A phenylalanine on one of the target's helices marked the site, a nonpolar spot in an otherwise largely polar surface. The target was a lysozyme inhibitor LprI family protein from an unclassified Pseudomonas, possibly a single domain of it, and the binder was an 80-residue minibinder. Nothing was tested at the bench: all structures and all changes in binding came from computation.

Target sequence: MRALFLLMALATFGAHAEDEQPAPNNDGPTPCDNVETAQQSFDCSAYNRKTAETELGESFKDLVDRVNSQYSDHPAQRDELMARVNAAQGIWEKLRDADCSVDTFNTDKNSQAYQIALNDCIAQKSDERSETLQSIGME

Starting binder: SEIDSLKNFKFDTEDEMENFLQSRFDVYAPELEMKYLRANALGEGGPGYISEEEFENMLADLQSEFEAIFDHNEAALKAQ

This is the structural model for those sequences.
């Protein structure tokens, strides 16, 4: 029986996070460092998407924490802002999927090229969204 | 489903199949976690709250779904 699919991609969000997480350390090699084959191209695109979506999750969690901290004495304002943040994120996810479906229109959905193009599109959209979320709730 | 459609992919080697399926799982797992984070943004009293135990079960279900797809694609690879 093959090994279980690894959940290591989620360690930064930790269901049992017991200590403050340090900043990610990117000193080691990645699947993107030396791409020469089609399989390495796919592996790199998957790594980029995984990395970008993980960073987006971190940015969203940090935003939630900032809103809770900044409005701790104003629960009605906190709840209203949180509802708007959450709704905006849901709408953005639908926009991301729609835009990436346009980007991949001419690619065979059963092909590795489609998966690469989709991964790259989602990664770019996720990085852009992360930047937006990081600017929200600073005041 | 999009995940179930992964049964339609063809592979030349077991290593290619394993890497592809692991990479797809690594994409879906963070998306599931974002769903959990969004559901919990309004706190325990909010609509659609997902407990930590329920989220862990959702991840385990995703792993099981990918293991079934792996078994299917492994059988197809060995049959070609």
């Amino acid at each position: 029986m093959r090994a279980l699919f690894l959940l290591m991609a989620l360690a930064t969000f930790g269901a049992h996070a017991e200590d403050e997480q340090p900043a990610p350390n990117n000193d080691g090699p990645t699947p993107c460092d030396n791409v020469e084959t089609a399989q390495q191209s796919f592996d790199c695109s998957a790594y980029n998407r995984k990395t970008a979506e993980t960073e987006l999750g971190e940015s969203f969690k940090d935003l939630v924490d900032r809103v809770n901290s900044q409005y701790s004495d104003h629960p009605a304002q906190r709840d209203e802002l949180m509802a708007r943040v959450n709704a905006a994120q849901g709408i953005w996810e639908k926009l991301r999927d729609a835009d990436c479906s346009v980007d991949t229109f001419n690619t065979d959905k059963n092909s590795q090229a489609y998966q690469i193009a989709l991964n790259d599109c989602i990664a770019q959209k996720s990085d852009e969204r992360s930047e937006t979320l990081q600017s929200i709730g600073m005041e | 489903s999009e995940i179930d459609s992964l049964k339609n992919f063809k592979f030349d080697t077991e290593d290619e199949m394993e890497n592809f399926l692991q990479s797809r799982f690594d994409v879906y797992a963070p998306e599931l976690e974002m769903k959990y984070l969004r559901a919990n943004a309004l706190g325990e009293g909010g609509p659609g709250y997902i407990s930590e135990e329920e989220f862990e079960n959702m991840l385990a279900d995703l792993q099981s779904e990918f293991e079934a797809i792996f078994d299917h694609n492994e059988a197809a690879l060995k049959a070609q």

That phenylalanine, the target's Phe60, met Met34, Leu37, Arg38 and Ala41 of the binder's second helix. The same helix ran past the target's Arg49, Lys50 and Phe42, while the third helix met the target's greasy N-terminal loop. Each mutant was made from the best design so far, called the baseline. Replaced residues always belong to the binder.

Introducing tyrosine in place of Glu2 and isoleucine in place of Leu42 brought a predicted decline in binding. Glu2 had only grazed the target's Leu118, and Leu42 had rested against the target's Met82. The mutant could not be placed reliably on the target, so neither replacement could be singled out, and the starting design remained the baseline.

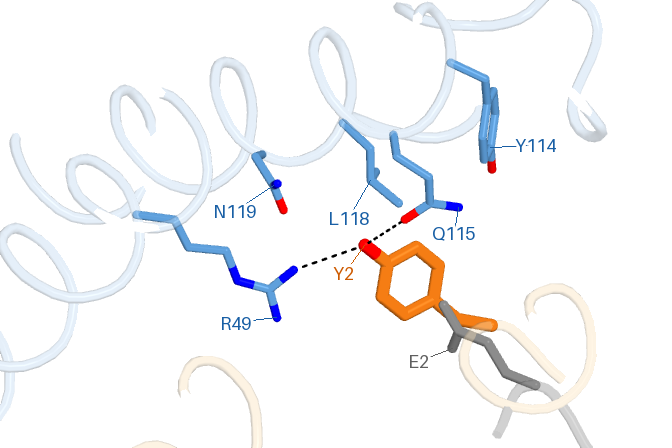
Tyrosine in place of Glu2 near the target's Tyr114, Gln115 and Leu118, with the old side chain gray, the new one orange and target residues blue. In every panel, a dashed line is a polar contact in that particular model; the text follows the consensus of the predictions, so the two can differ.

The next mutant carried lysine in place of Arg24 and tyrosine in place of Ala29, and its predicted affinity increased. Arg24 had hydrogen-bonded to the target's Gln115 and Asn119 but sat close to the like-charged Arg49. Lysine kept the Gln115 bond, leaned on the target's Phe42 and no longer crowded Arg49, which may have eased repulsion. Tyr29, like the alanine, only brushed the target's Leu10. Both replacements entered the baseline.

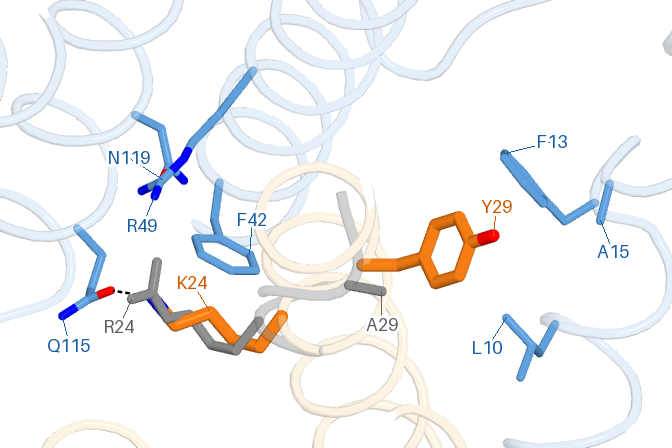
Lysine in place of Arg24 and tyrosine in place of Ala29, with the target's Leu10, Phe42, Arg49 and Gln115.

Given leucine in place of Glu18 and tryptophan in place of Phe25, the binder was predicted to bind far less readily. The old residues lay lightly against the target's Arg2 and Leu6, respectively, and the mutant had no dependable docked structure. Such faint contacts did not explain so large a loss. The pair was discarded.

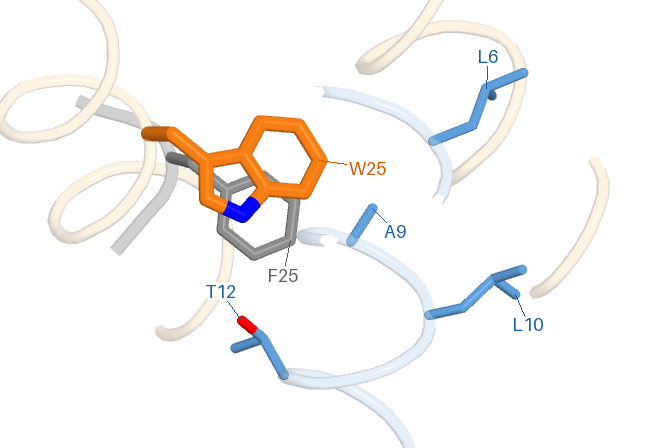
Tryptophan in place of Phe25, with the target's Leu6, Ala9 and Leu10.

Predicted binding with serine in place of Arg38 and glutamate in place of Phe70 worsened sharply. Arg38 had lain against the target's Phe60 and Gln89, hydrogen-bonded to Asn86 and formed a salt bridge with Glu93, whereas Phe70 had no stable contact in this baseline. The mutant's position was uncertain. Serine has neither arginine's reach nor its charge, making it the likelier cause, and the baseline stood.

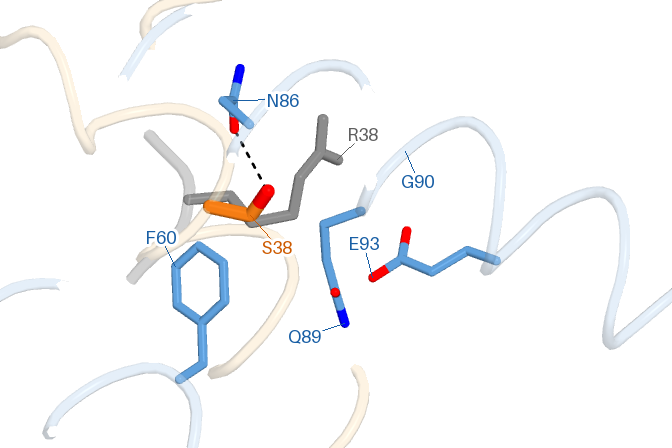
Serine in place of Arg38, with the target's Phe60, Asn86, Gln89 and Glu93.

Introducing leucine in place of Arg38 and lysine in place of Leu59 gave a steep decline in predicted binding. Again no trustworthy complex emerged. Leucine could offer the target's Phe60 a nonpolar surface but could not replace arginine's polar bonds, and lysine put a charge where Leu59 had met the target's Leu10. Either could have mattered, and neither was kept.

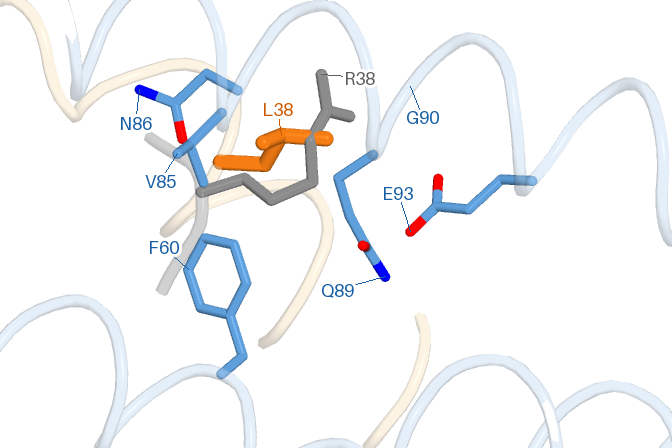
Leucine in place of Arg38, with the target's Phe60, Asn86, Gln89 and Glu93.

With isoleucine in place of Val27 and glutamate in place of Phe55, computed affinity rose above the baseline. Isoleucine touched the same target residues as valine, Ala46 and Arg49, and its extra carbon may have filled that space better. Position 55 had no lasting target contact before or after, while the binder's Glu18 settled against the target's Arg2. The credit could not be divided, and both went forward.

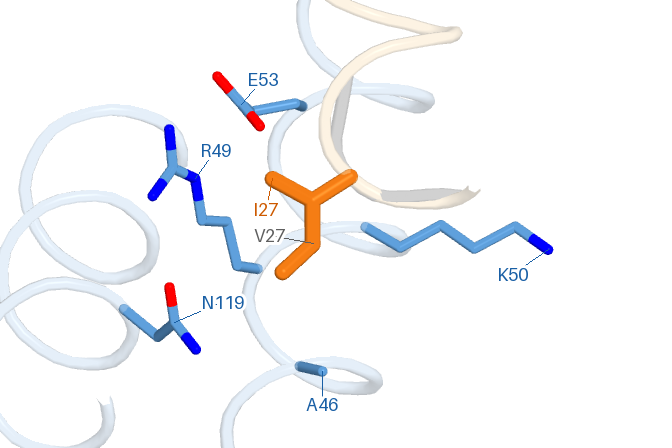
Isoleucine in place of Val27, with the target's Ala46, Arg49 and Lys50.

Carrying lysine in place of Ser5 and alanine in place of Ser23, the binder was expected to bind more readily. Position 5 stayed clear of the target. Alanine kept serine's contact with the target's Phe42, and a methyl group plausibly suited both that ring and the binder's helix better than a hydroxyl did. Although the binder's Glu18 and Tyr29 lost contacts with the target's loop, this mutant became the baseline.

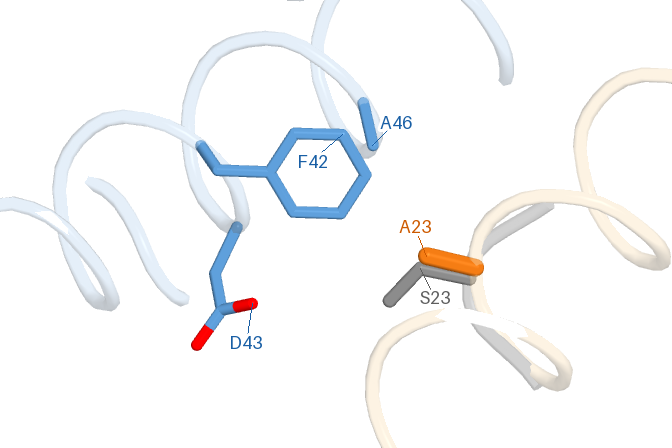
Alanine in place of Ser23, with the target's Phe42, Asp43 and Ala46.

Modelled binding with glutamate in place of Asp26, alanine in place of Tyr28 and tyrosine in place of Gln63 improved. Glu26 still touched the target's Lys50 but lacked aspartate's salt bridge, and position 28 made no steady contact either way. Gln63 had skimmed the target's Phe5 and Leu7, whereas tyrosine lay firmly against Phe5. The binder's Leu32, Glu33 and Tyr36 also gathered around the target's Phe13, though Gln22 lost a hydrogen bond to the loop. Better burial of the loop's aromatic rings may have driven the gain. All three replacements were adopted.

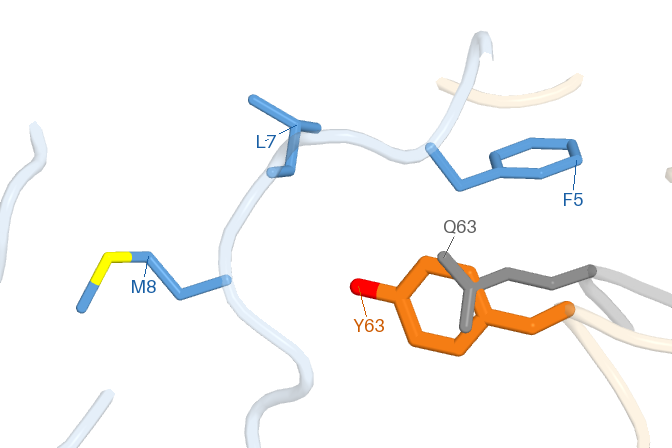
Tyrosine in place of Gln63, with the target's Phe5, Leu7 and Met8.

Introducing tryptophan in place of Glu18 and aspartate in place of Ala41 led to a large predicted decline in binding. Glu18 had by now formed a salt bridge with the target's Arg2, and Ala41 sat against the target's Phe60 and Met82. No reliable arrangement was found for the mutant. Removing a charge pair and pushing a carboxylate into a nonpolar patch were both plausible costs, and the baseline was retained.

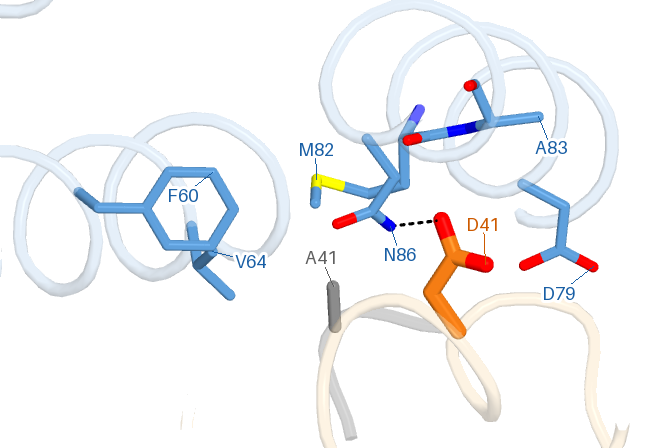
Aspartate in place of Ala41, with the target's Phe60, Val64 and Met82.

Another mutant had methionine in place of Ala23, aspartate in place of Phe25 and leucine in place of Glu33; its predicted affinity fell far below the baseline. The old residues had touched the target's Phe42, Phe5 and Phe13, respectively, and the new complex was too uncertain to read. Methionine may have been too large, or aspartate too polar beside an aromatic ring. None was carried forward.

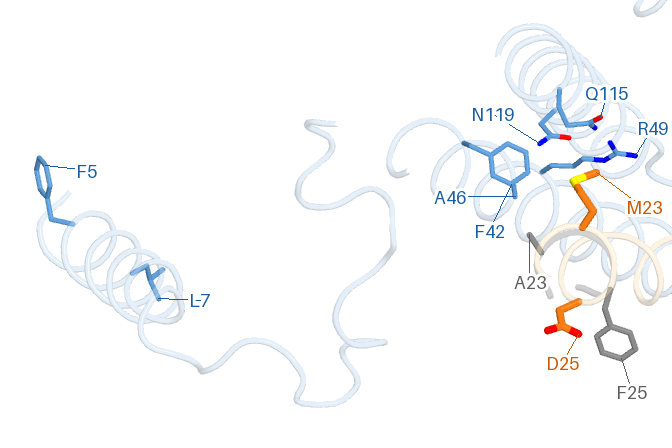
Methionine in place of Ala23 and aspartate in place of Phe25, with the target's Phe5, Leu7 and Phe42.

Given isoleucine in place of Leu42 and lysine in place of Glu55, the binder was predicted to bind less readily. Leucine had reached the target's Asp79, Met82 and Ala83, but isoleucine, branched nearer the backbone, met only Met82. Glu55 had come to lie against the target's Thr12 and Phe13, hydrogen-bonding to the latter's backbone. Lysine did none of this, and other binder residues slipped off Phe13. Both sites thus lost contact, and the mutant was dropped.

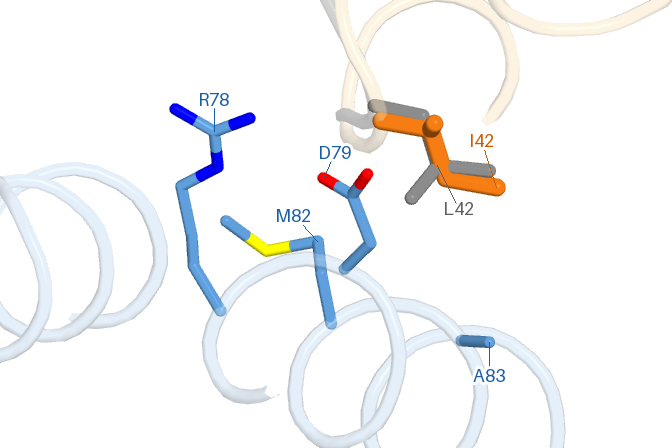
Isoleucine in place of Leu42, with the target's Asp79, Met82 and Ala83.

Predicted binding with lysine in place of Glu33 and methionine in place of Arg38 worsened greatly. Methionine preserved the contacts with the target's Phe60 and Gln89 and a backbone hydrogen bond to Asn86, but lost the other Asn86 bonds and the Glu93 salt bridge. Lys33 left the target's Phe13, as did the binder's Leu32 and Tyr36. Arginine's charged tip appeared to matter, although it was never changed alone. The baseline was unchanged.

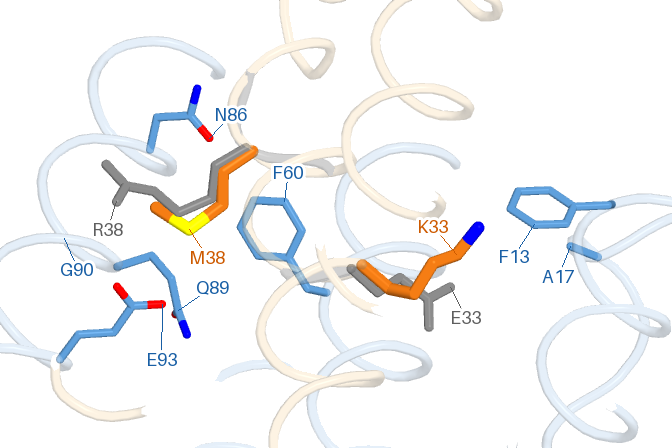
Methionine in place of Arg38 and lysine in place of Glu33, with the target's Phe13, Phe60, Asn86 and Glu93.

Introducing histidine in place of Ile27 and aspartate in place of Pro30 produced a large drop in computed binding. Histidine kept isoleucine's partners and added contact with the target's Lys50 and a hydrogen bond to the Ala46 backbone. Proline had rested on the target's Glu53 and Thr54; aspartate paired with Lys50 but sat near the like-charged Glu53. The binder's Lys24 also drew close to the target's Arg49, and hydrogen bonds to the target's Asp43 and Asn86 backbone disappeared. These costs seemed to outweigh the new bonds, and the pair was rejected.

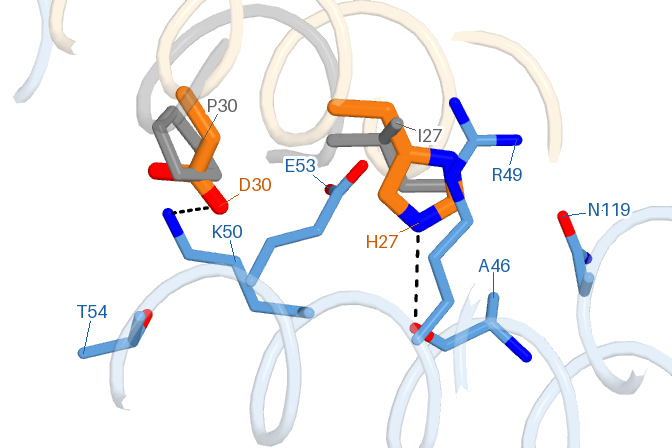
Histidine in place of Ile27 and aspartate in place of Pro30, with the target's Ala46, Lys50, Glu53 and Thr54.

With isoleucine in place of Glu26 and histidine in place of Pro30, modelled affinity decreased steeply. The mutant could not be docked with confidence. Isoleucine removed an acid beside the target's Lys50, and histidine may have been too bulky for proline's spot against the target's Glu53 and Thr54. The baseline stayed.

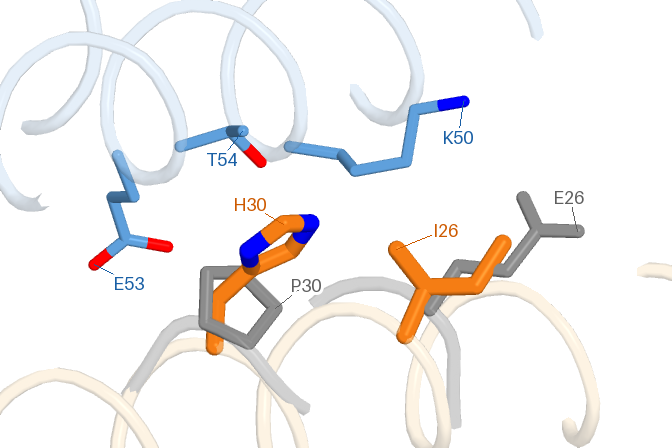
Histidine in place of Pro30 and isoleucine in place of Glu26, overlaid on the baseline's pose beside the target's Lys50, Glu53 and Thr54.

Bearing valine in place of Ala41 and glycine in place of Leu59, the binder was expected to bind less readily. Valine kept the target's Phe60 and Met82 and reached Asn86 as well. Glycine gave up leucine's hold on the target's Ala11, Thr12 and Phe13, and the binder's Glu33 and Tyr36 also left Phe13. The missing leucine looked the more probable cause, and neither replacement was retained.

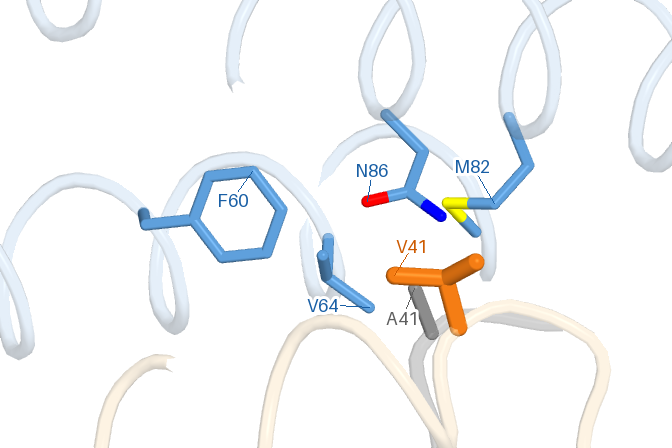
Valine in place of Ala41, with the target's Phe60, Met82 and Asn86.

Computed binding with tryptophan in place of Glu31 and phenylalanine in place of Leu32 worsened markedly. Glu31 had formed a salt bridge with the target's Arg49 despite lying near Glu53. Tryptophan hydrogen-bonded to Glu53 but forfeited the bridge. Phe32 lost leucine's contact with the target's Phe13, and the binder's Tyr36 and Glu55 lost loop contacts too. Relieving the like-charge contact apparently did not compensate, so the mutant was set aside.

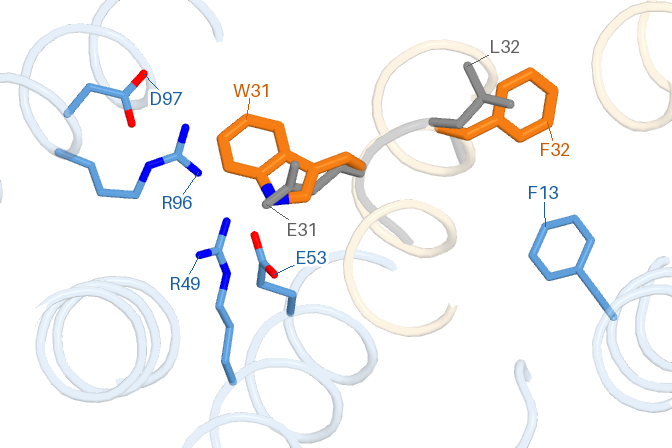
Tryptophan in place of Glu31 and phenylalanine in place of Leu32, with the target's Phe13, Arg49 and Glu53.

Introducing methionine in place of Glu14 and arginine in place of Met34 caused a severe predicted decline in binding. Met14 lost glutamate's salt bridge to the target's Arg2. Met34 had nestled among the target's Leu56, Phe60 and Gln89, whereas arginine touched only Glu53. The binder's Leu37 also came off the target's Gly57 and Phe60, while its Asn8 and Phe9 found new contacts elsewhere. This suggested that a charge at the nonpolar patch had shifted the binder. Neither replacement was kept.

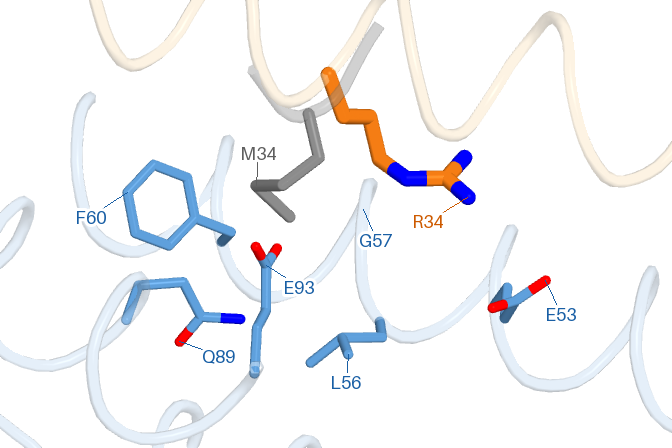
Arginine in place of Met34, with the target's Glu53, Leu56, Phe60 and Gln89.

With methionine in place of Ile27, glutamate in place of Leu32 and asparagine in place of Glu67, predicted affinity decreased relative to the baseline. Methionine kept the target's Ala46 and Arg49 and extended to Asn119, and position 67 only skirted the target's N-terminus before and after. Glu32 lost the target's Phe13, as did the binder's Tyr29, Glu33 and Tyr36. A loosened hold on that ring was the likeliest explanation, and the mutant was not adopted.

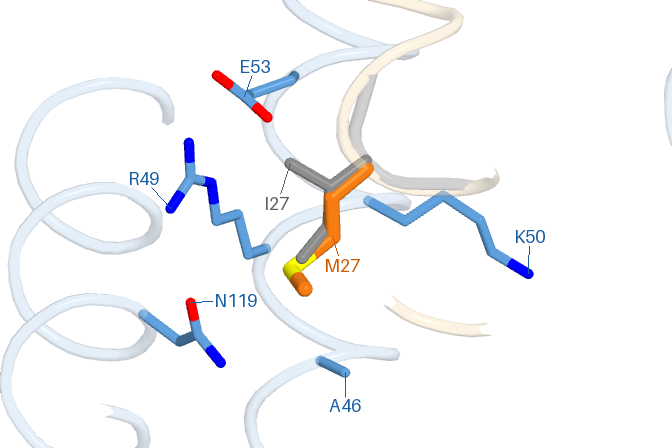
Methionine in place of Ile27, with the target's Ala46, Arg49 and Asn119.

The best design was therefore the baseline carrying Lys5, Ala23, Lys24, Glu26, Ile27, Ala28, Tyr29, Glu55 and Tyr63. It was predicted to bind far better than the start, with a confidently modelled interface.

Final binder: SEIDKLKNFKFDTEDEMENFLQAKFEIAYPELEMKYLRANALGEGGPGYISEEEEENMLADLYSEFEAIFDHNEAALKAQ

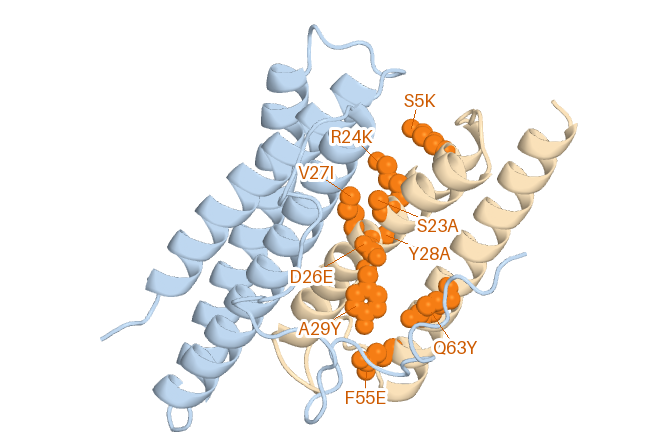
The final complex, with the target pale blue, the binder pale orange and side chains that differ from the start as orange spheres.

Because replacements always came in groups, the preferences at single positions remained inferences. The predictions favored a binder that covered the target's Phe60 and Met82 region with nonpolar Met34, Leu37, Ala41 and Leu42, and used Arg38 to reach the target's Asn86 and Glu93. Along the same helix they favored small Ala23 against the target's Phe42, Lys24 at Gln115, aliphatic Ile27 at Ala46, compact Pro30 at Glu53 and Thr54, and acidic Glu31 opposite Arg49. On the target's N-terminal loop, whose contacts shifted between models, they favored the binder's Leu32, Tyr36, Glu55 and Leu59 around Phe13, aromatics such as Phe25 and Tyr63 at Phe5, and Glu14 and Glu18 near Arg2. They disfavored mutants that removed Arg38 or Pro30, put charges at binder positions 34 or 41, or uncovered the target's Phe13, even when new contacts appeared elsewhere.